# A helical minibinder against MsrB

## The starting interface

The starting design was a 93-residue helical minibinder that rested two of its helices against a loop-rich face of the bacterial peptide methionine sulfoxide reductase MsrB. All structures and outcomes were computed rather than measured, with each substitution's effect inferred from a model's assessment of the interface.

Target sequence: MDDKKTADDLKARLSPLEYEVTQCSATEPPFRNAFWNHHESGIYVDVVSGEPLFSSTHKFDSGTGWPSFIQPIEPANVTEHADDAYGMRRTEVRSTGADSHLGHVFPDGPGPTGLRYCINSASLRFVPVSKLAEEGYGKYAALFETSK

Starting binder sequence: DEELDRLLKEYAERKSPELASEIRRKYFEKFKKLIEERKKKEGIKLSEDEEFELFDFIHMLAYMALKKGHEVPFMKFAMRPLYRELKRVFRSR

Modelled complex:
């Protein structure tokens, strides 16, 4: 059995909100979610597959009440899809491995990318820097080292 | 709303990320208040799916404010579609 599971298995494993967001493309409440005001150093991984998605080093406060990032931690770990809503074209972001709905990306972000990945906390699990090696994410420890 | 219109004009000129975040926060606060006031007035609780739809909608309105709000008084532009969406959701009750 691969890491992908049937809808019934996911409902048993995921919280209702995690299921609604990742599997049904729901948008969680702003300002009432795990990571909108979260500032710990670490990485955010797909709640379904554990694939690494975002780094705290790319996180910024967007004013929207959802966690926001200027880029994914690995470009190959996300996919982008056209999404026509409210008479406008948006770009949906999904995880490559689990095909989880994550959120949307907008061209109104800060920094060198100019991008704002507006992501649902319910699609993410946080791995603090202190746990990276233990949980198999040791290759990302370098993101948190001070350069000379 | 004169403050928001001023901030939007300033954003159109400078494109400061800090201004963008301030503008988004102010619009979210306004739209959340309007939704909560309407929920109390109507005595209706929204389902989770209905709330998710409204949250997604106000995020899009805030994005539109940054994109084109300097061209019009954005609160006036946004209020009709917001009221239409609220009316649609509440009337289905």
């Amino acid at each position: 059995m691969d890491d992908k599971k049937t809808a019934d298995d996911l409902k048993a494993r995921l919280s209702p909100l995690e299921y609604e967001v990742t599997q049904c493309s729901a948008t969680e409440p702003p300002f009432r979610n795990a990571f909108w005001n979260h500032h710990e150093s670490g990485i955010y991984v797909d709640v379904v597959s554990g694939e690494p998605l975002f780094s705290s080093t790319h996180k910024f406060d967007s004013g929207t009440g959802w966690p926001s990032f200027i880029q994914p931690i690995e470009p190959a770990n996300v996919t982008e899809h056209a999404d026509d809503a409210y008479g406008m074209r948006r770009t949906e972001v999904r995880s490559t491995g689990a095909d989880s709905h994550l959120g949307h990306v907008f061209p109104d972000g800060p920094g060198p990318t100019g991008l704002r990945y507006c992501i649902n906390s319910a699609s993410l699990r946080f791995v603090p820097v202190s746990k990276l090696a233990e949980e198999g994410y040791g290759k990302y420890a370098a993101l948190f080292e001070t350069s000379k | 709303d004169e403050e928001l219109d001023r901030l939007l004009k300033e954003y159109a000129e400078r494109k400061s990320p800090e201004l963008a975040s301030e503008i988004r926060r102010k619009y979210f606060e306004k739209f959340k208040k309007l939704i909560e006031e309407r929920k109390k007035k109507e005595g209706i609780k929204l389902s989770e799916d209905e709330e998710f739809e409204l949250f997604d909608f106000i995020h899009m309105l805030a994005y539109m404010a940054l994109k084109k709000g300097h061209e019009v008084p954005f609160m006036k532009f946004a209020m009709r579609p917001l009221y239409r969406e609220l009316k649609r959701v509440f009337r289905s009750r």

Binder helix 2 ran along the target loop from D61 to W66, placing S21, R24, R25 and F28 against it. Helix 3 covered a broader area. Its F52 and F55 lay on the target stretch from A26 to P30, while D56, M60 and their neighbors faced target Y86, M88 and R90. Each variant was compared with its parent, the best design up to that point.

## The center, around target W66, R90 and D108

The first variant carried R24K. Binder R24 had formed a salt bridge with target D108, hydrogen-bonded to the backbones of target S62 and D108, and lain against target G63, T64 and R116. Predicted binding was greatly reduced, and the binder could not be placed reliably. Lysine preserves the charge, so arginine's reach and multiple hydrogen-bond donors probably mattered.

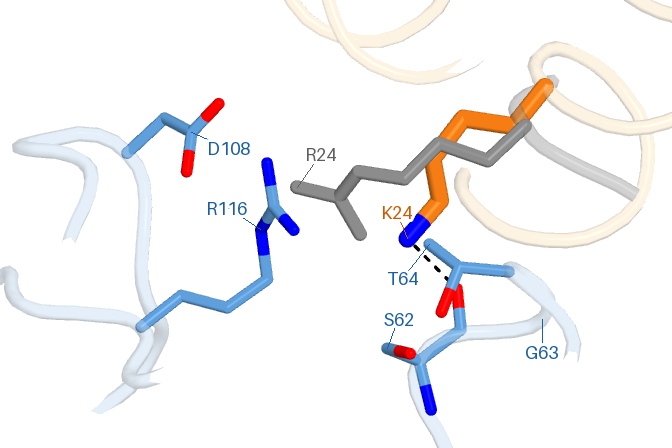
R24K near target S62, G63, T64, D108 and R116, with the old side chain gray, the new one orange and target residues blue. Each close-up shows one of several predicted models, with close polar atoms joined by dashes; a bond that most other predictions lack is treated as absent in the text.

H59N replaced a histidine that touched target W66, F106 and C118 and hydrogen-bonded to target R116. The modelled interface improved, and this variant became the parent. Asparagine kept all of these contacts except the one with C118, and binder L66 now reached target D108. A smaller polar side chain may have fitted this space more comfortably.

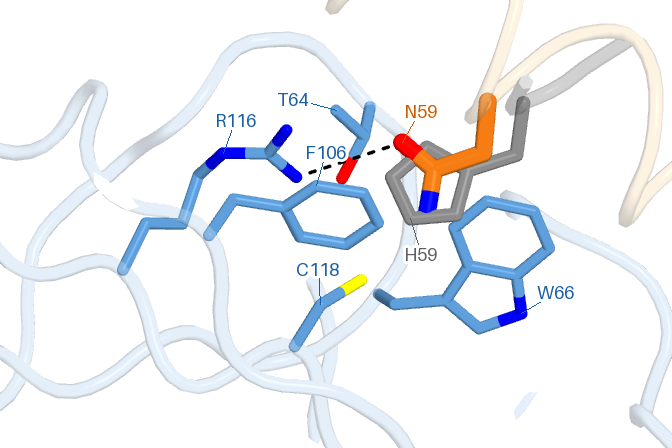
H59N among target T64, W66, F106, R116 and C118.

R25E and Y63S came together. Binder R25 had rested on target G63, and binder Y63 on target F106, P107 and D108. The pair ranked far lower, with no dependable binding geometry. Removing the aromatic ring or adding negative charge near an acidic surface could each have been responsible.

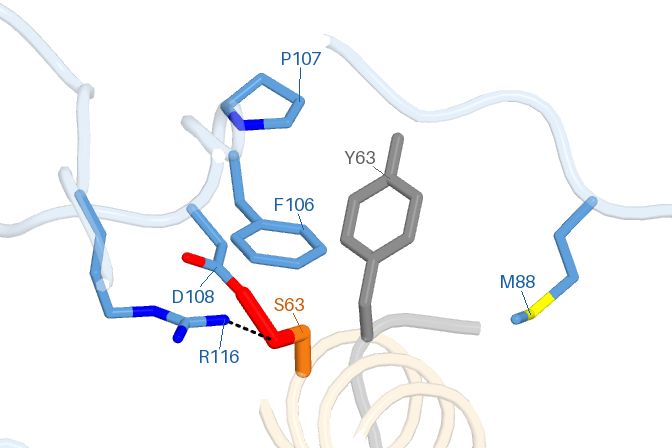
Y63S beside target M88, F106, P107, D108 and R116.

N59M exchanged the asparagine that met target W66, F106 and R116. Predicted affinity was lower. The binder adopted a different pose, in which methionine made no consistent target contact. Histidine and asparagine had both offered polar groups here, which suggests that a flexible hydrophobic chain suited the site less well.

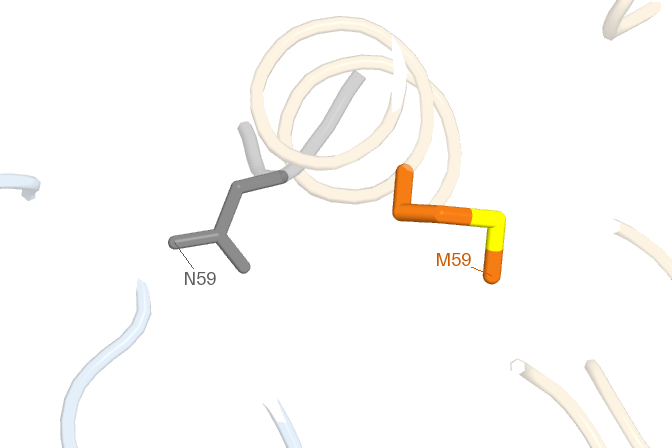
N59M, with the parent laid onto the variant's pose and no target residue near enough to draw.

D56T altered the binder's salt-bridge partner for target R90. This was predicted to weaken binding severely, and no trustworthy pose emerged. Neutral, branched threonine probably could not replace a carboxylate facing arginine.

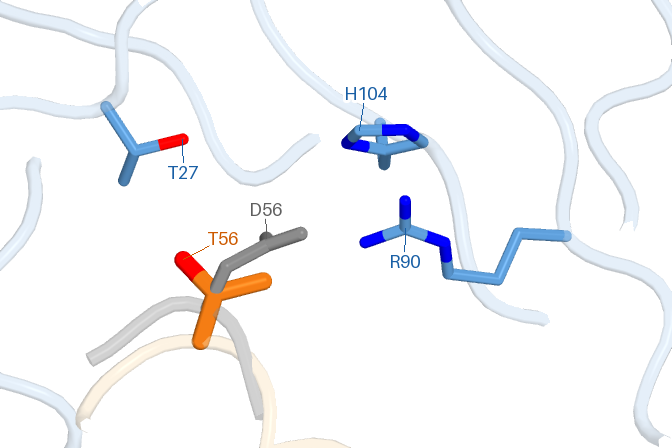
D56T, laid onto the parent's pose, with target T27, R90 and H104.

## The edge at target M88 and the binder's supporting positions

M64W was combined with P81L. Binder M64 had touched target M88, whereas P81, in helix 4, had no lasting target contact. Predicted binding was improved, and both substitutions were carried forward. Tryptophan still met target M88 and leucine stayed off the interface, while binder N59 lost its hydrogen bond to target R116. A broad ring may cover methionine better, and leucine generally suits a helix better than proline, but this variant could not separate the two effects.

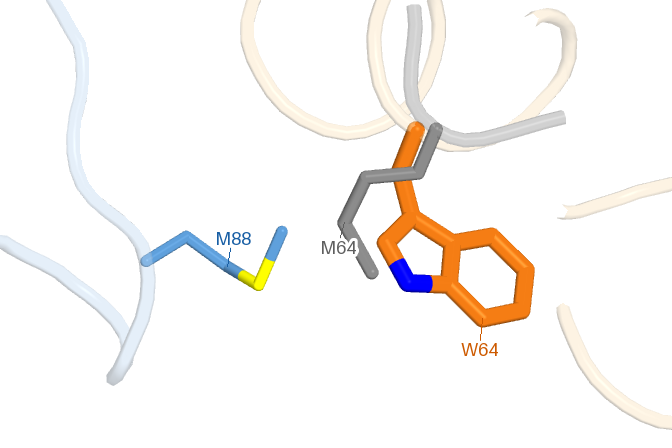
M64W next to target M88.

M79E changed another helix 4 residue without a consistent target contact. The modelled interface deteriorated sharply. Glutamate did not engage the target either, although binder F52 left target L17 and met target E28 and P29. Direct contacts did not explain the loss; the new charge may have disturbed the binder's own packing.

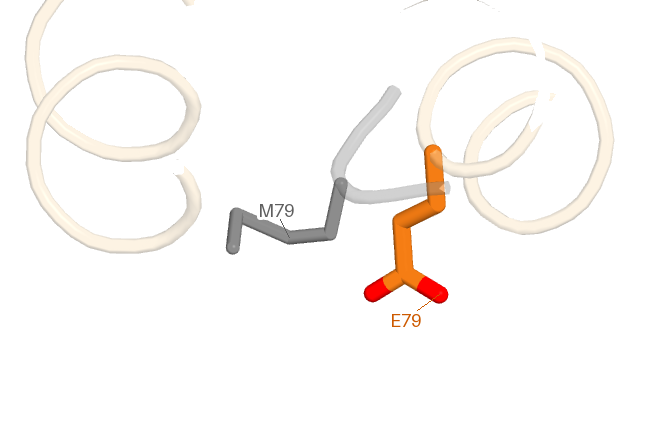
M79E, with no target residue near enough to draw.

Y27L and F77L replaced aromatic residues in binder helices 2 and 4, neither in regular contact with MsrB. The variant ranked higher and became the parent. Both leucines also stayed off the target, while binder Y63 gained a contact with target R90. Internal repacking was a possible cause, though neither substitution could be credited alone.

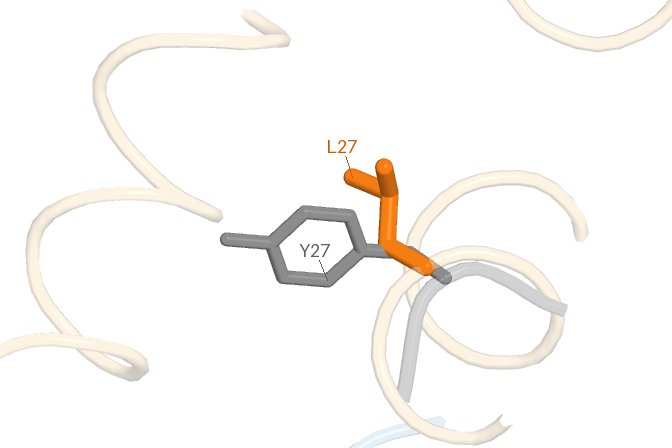
Y27L, with no target residue within drawing range.

## Helix 3 across target P30, Y86 and M88

F55L and F57Y altered two binder phenylalanines, the first spanning target T27 through P30 and the second touching target Y86. Predicted affinity was much lower. The pose shifted, and L55 retained only target P30, while Y57 touched target Y86 and M88. Binder F52 also slid from target L17, E20 and A26 toward the prolines. Leucine may have been too small to cover this loop, although the tyrosine could have contributed.

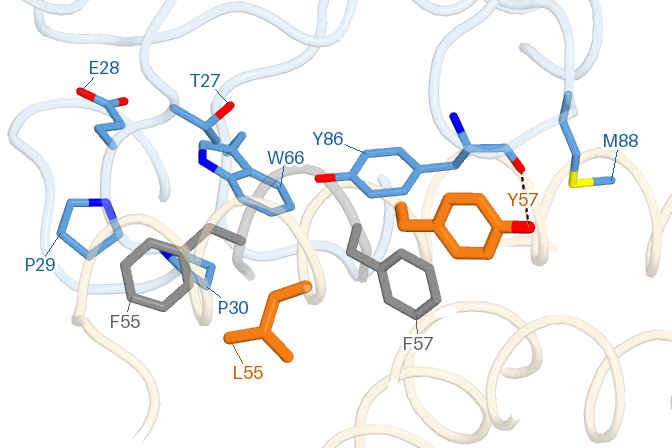
F55L and F57Y with target T27 through P30, W66, Y86 and M88.

F28A was paired with D56L. Binder F28 had nestled against target P30, F31, T64 and W66. In this parent, D56 hydrogen-bonded to target T27 and Y86 as well as pairing with target R90. Predicted binding was greatly reduced, leaving the complex without a reliable arrangement. Alanine probably left a gap, and leucine could make none of aspartate's polar bonds, consistent with the result for D56T.

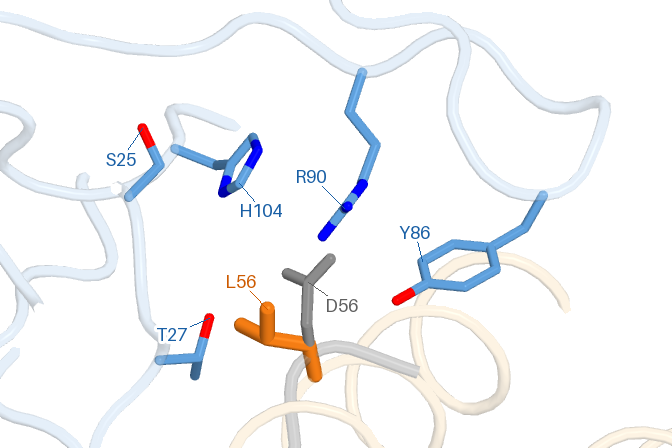
D56L, laid onto the parent's pose, with target S25, T27, Y86, R90 and H104.

W64M restored methionine where tryptophan had leaned on target M88. This variant ranked far lower. Methionine still touched M88, but binder F52 lost target E20, and binder F55 lost target T27 and E28. As a single substitution, it showed that tryptophan itself mattered in this parent, perhaps because its broad face helped set the position of helix 3.

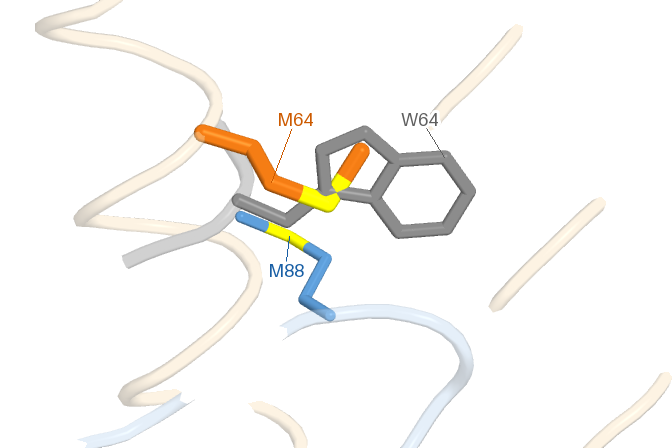
W64M beside target M88.

## Helix 2 along the loop at target S62

S21E arrived with F57K. Binder S21 had hydrogen-bonded to the backbones of target D61 and S62, and binder F57 had contacted target Y86. The modelled interface deteriorated markedly. Glutamate stayed against the loop but lost those bonds and brought its charge close to target D61, while lysine touched target M88 instead of Y86. Repulsion and lost aromatic packing were both plausible causes.

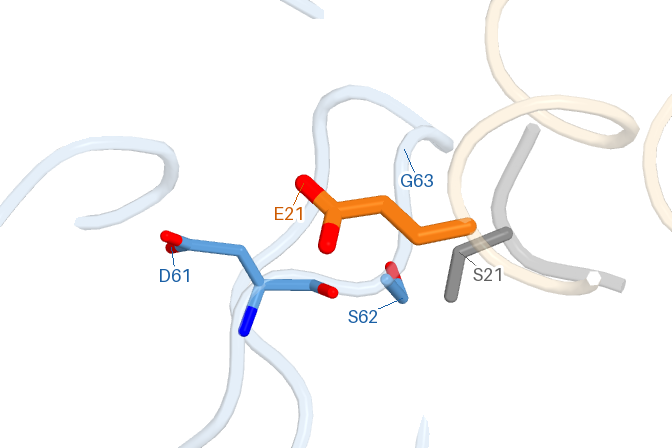
S21E alongside target D61, S62 and G63.

In the variant carrying R25H and I58K, the original arginine had lain against target G63, sharing a backbone hydrogen bond, and the isoleucine had only grazed target P30 and W66. The pair was predicted to weaken binding greatly, and the binder's placement became uncertain. A backbone bond does not require arginine, so burying a lysine may have been costly. However, both variants that changed R25 fared badly, and neither isolated it.

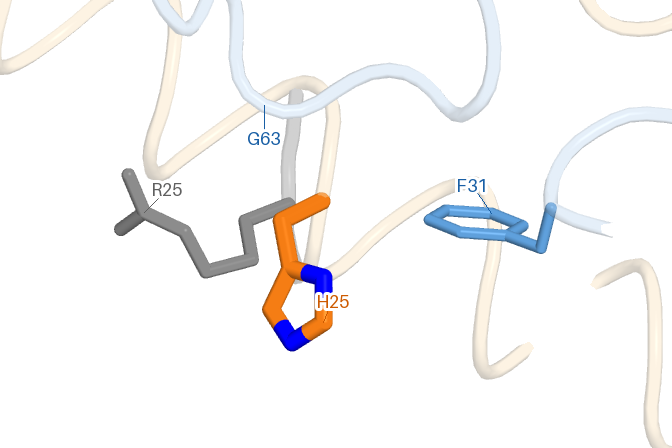
R25H, laid onto the parent's pose, with target F31 and G63.

P17M and R24H replaced a proline touching target P110 and the arginine linking target S62 and D108. Predicted affinity was lower. Methionine reached target F60 as well as P110, but histidine retained only target T64. The hydrogen bonds from binder S21 to target D61 and from binder R25 to target G63 also disappeared. Histidine was probably too short to span both loops, though its effect was not separated from that of P17M.

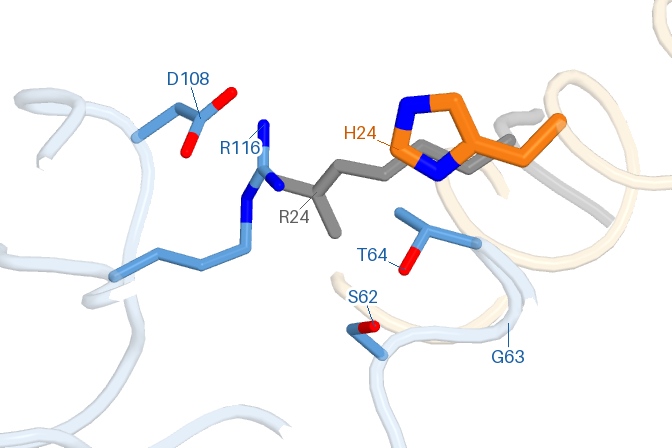
R24H with target S62, G63, T64, D108 and R116.

R24Q and F55V changed the same arginine and the ring covering target T27 through P30. The variant ranked far below the parent and yielded no convincing pose. Glutamine lacks arginine's charge and valine lacks phenylalanine's flat face, so both may have contributed.

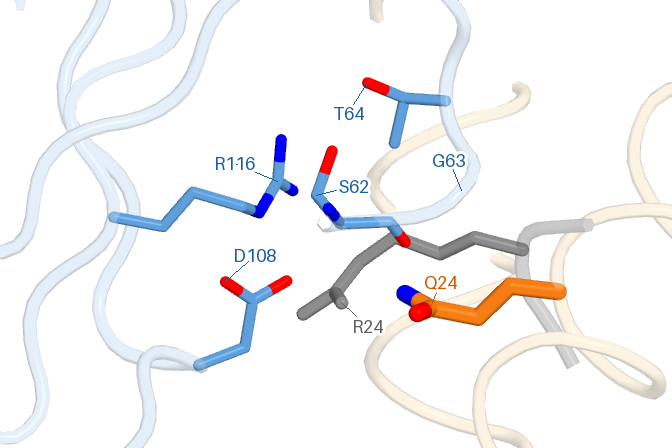
R24Q with target S62, G63, T64, D108 and R116.

## The flanks at target M88, F31 and E20

W64K put lysine in place of the tryptophan on target M88. Predicted binding was strongly reduced. Lysine still touched M88, but binder F52 lost target L17 and E20. Like methionine, this flexible chain apparently could not provide the support of a large, rigid ring.

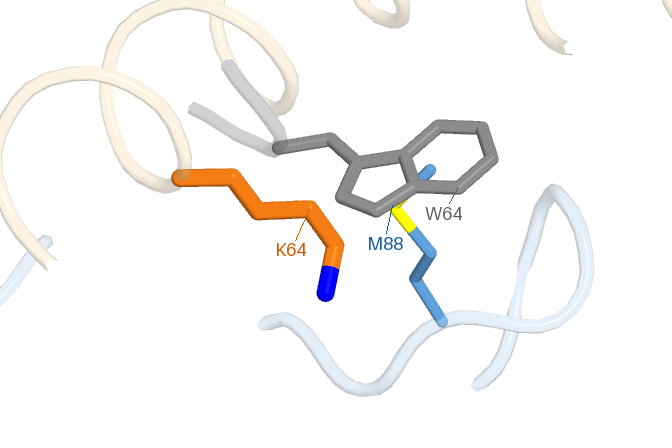
W64K next to target M88.

F28H was combined with D49K. Binder F28 had contacted target P30, F31, T64 and W66, while binder D49 sat near the similarly charged target E20. The modelled interface improved, and both substitutions were kept. Lysine formed a salt bridge with target E20, and histidine retained the ring's contacts except for target P30. Turning repulsion into attraction was a likely explanation, although neither substitution was tested alone.

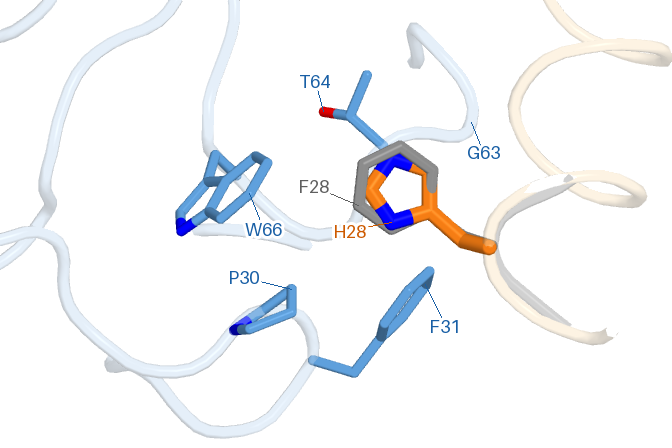
F28H among target P30, F31, G63, T64 and W66.

## The interface as a whole

This last variant was the best overall, carrying Y27L, F28H, D49K, H59N, M64W, F77L and P81L. It ranked far higher than the starting design, and its interface was predicted with confidence.

Final binder sequence: DEELDRLLKEYAERKSPELASEIRRKLHEKFKKLIEERKKKEGIKLSEKEEFELFDFINMLAYWALKKGHEVPFMKLAMRLLYRELKRVFRSR

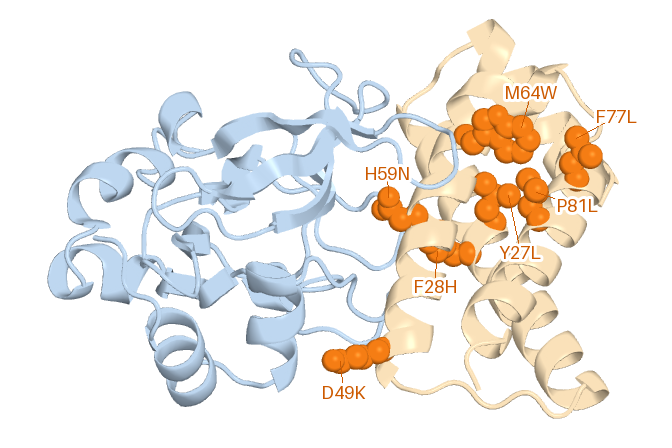
The final complex, with the target pale blue, the binder pale orange and side chains that differ from the start as orange spheres.

The predictions most clearly favored binder arginine at 24 to link target S62 and D108, aspartate at 56 to pair with target R90, and tryptophan at 64 over target M88. They also favored a small polar residue at 59, where asparagine ended up against target W66 and hydrogen-bonded to target R90.

Paired substitutions gave less direct support for binder serine at 21 beside the target backbone, a ring at 28 near target F31 and W66, and a positive charge at 49 opposite target E20. The same was true of aromatic residues at 55, 57 and 63, facing target P30, Y86 and F106, respectively.

The predictions disfavored replacing binder R24 even with lysine, removing the carboxylate at 56, and placing methionine at 59 or flexible chains at 64. Variants that introduced charge at binder positions 21, 57, 58 or 79 also ranked far lower, so positions with little or no target contact deserved care as well.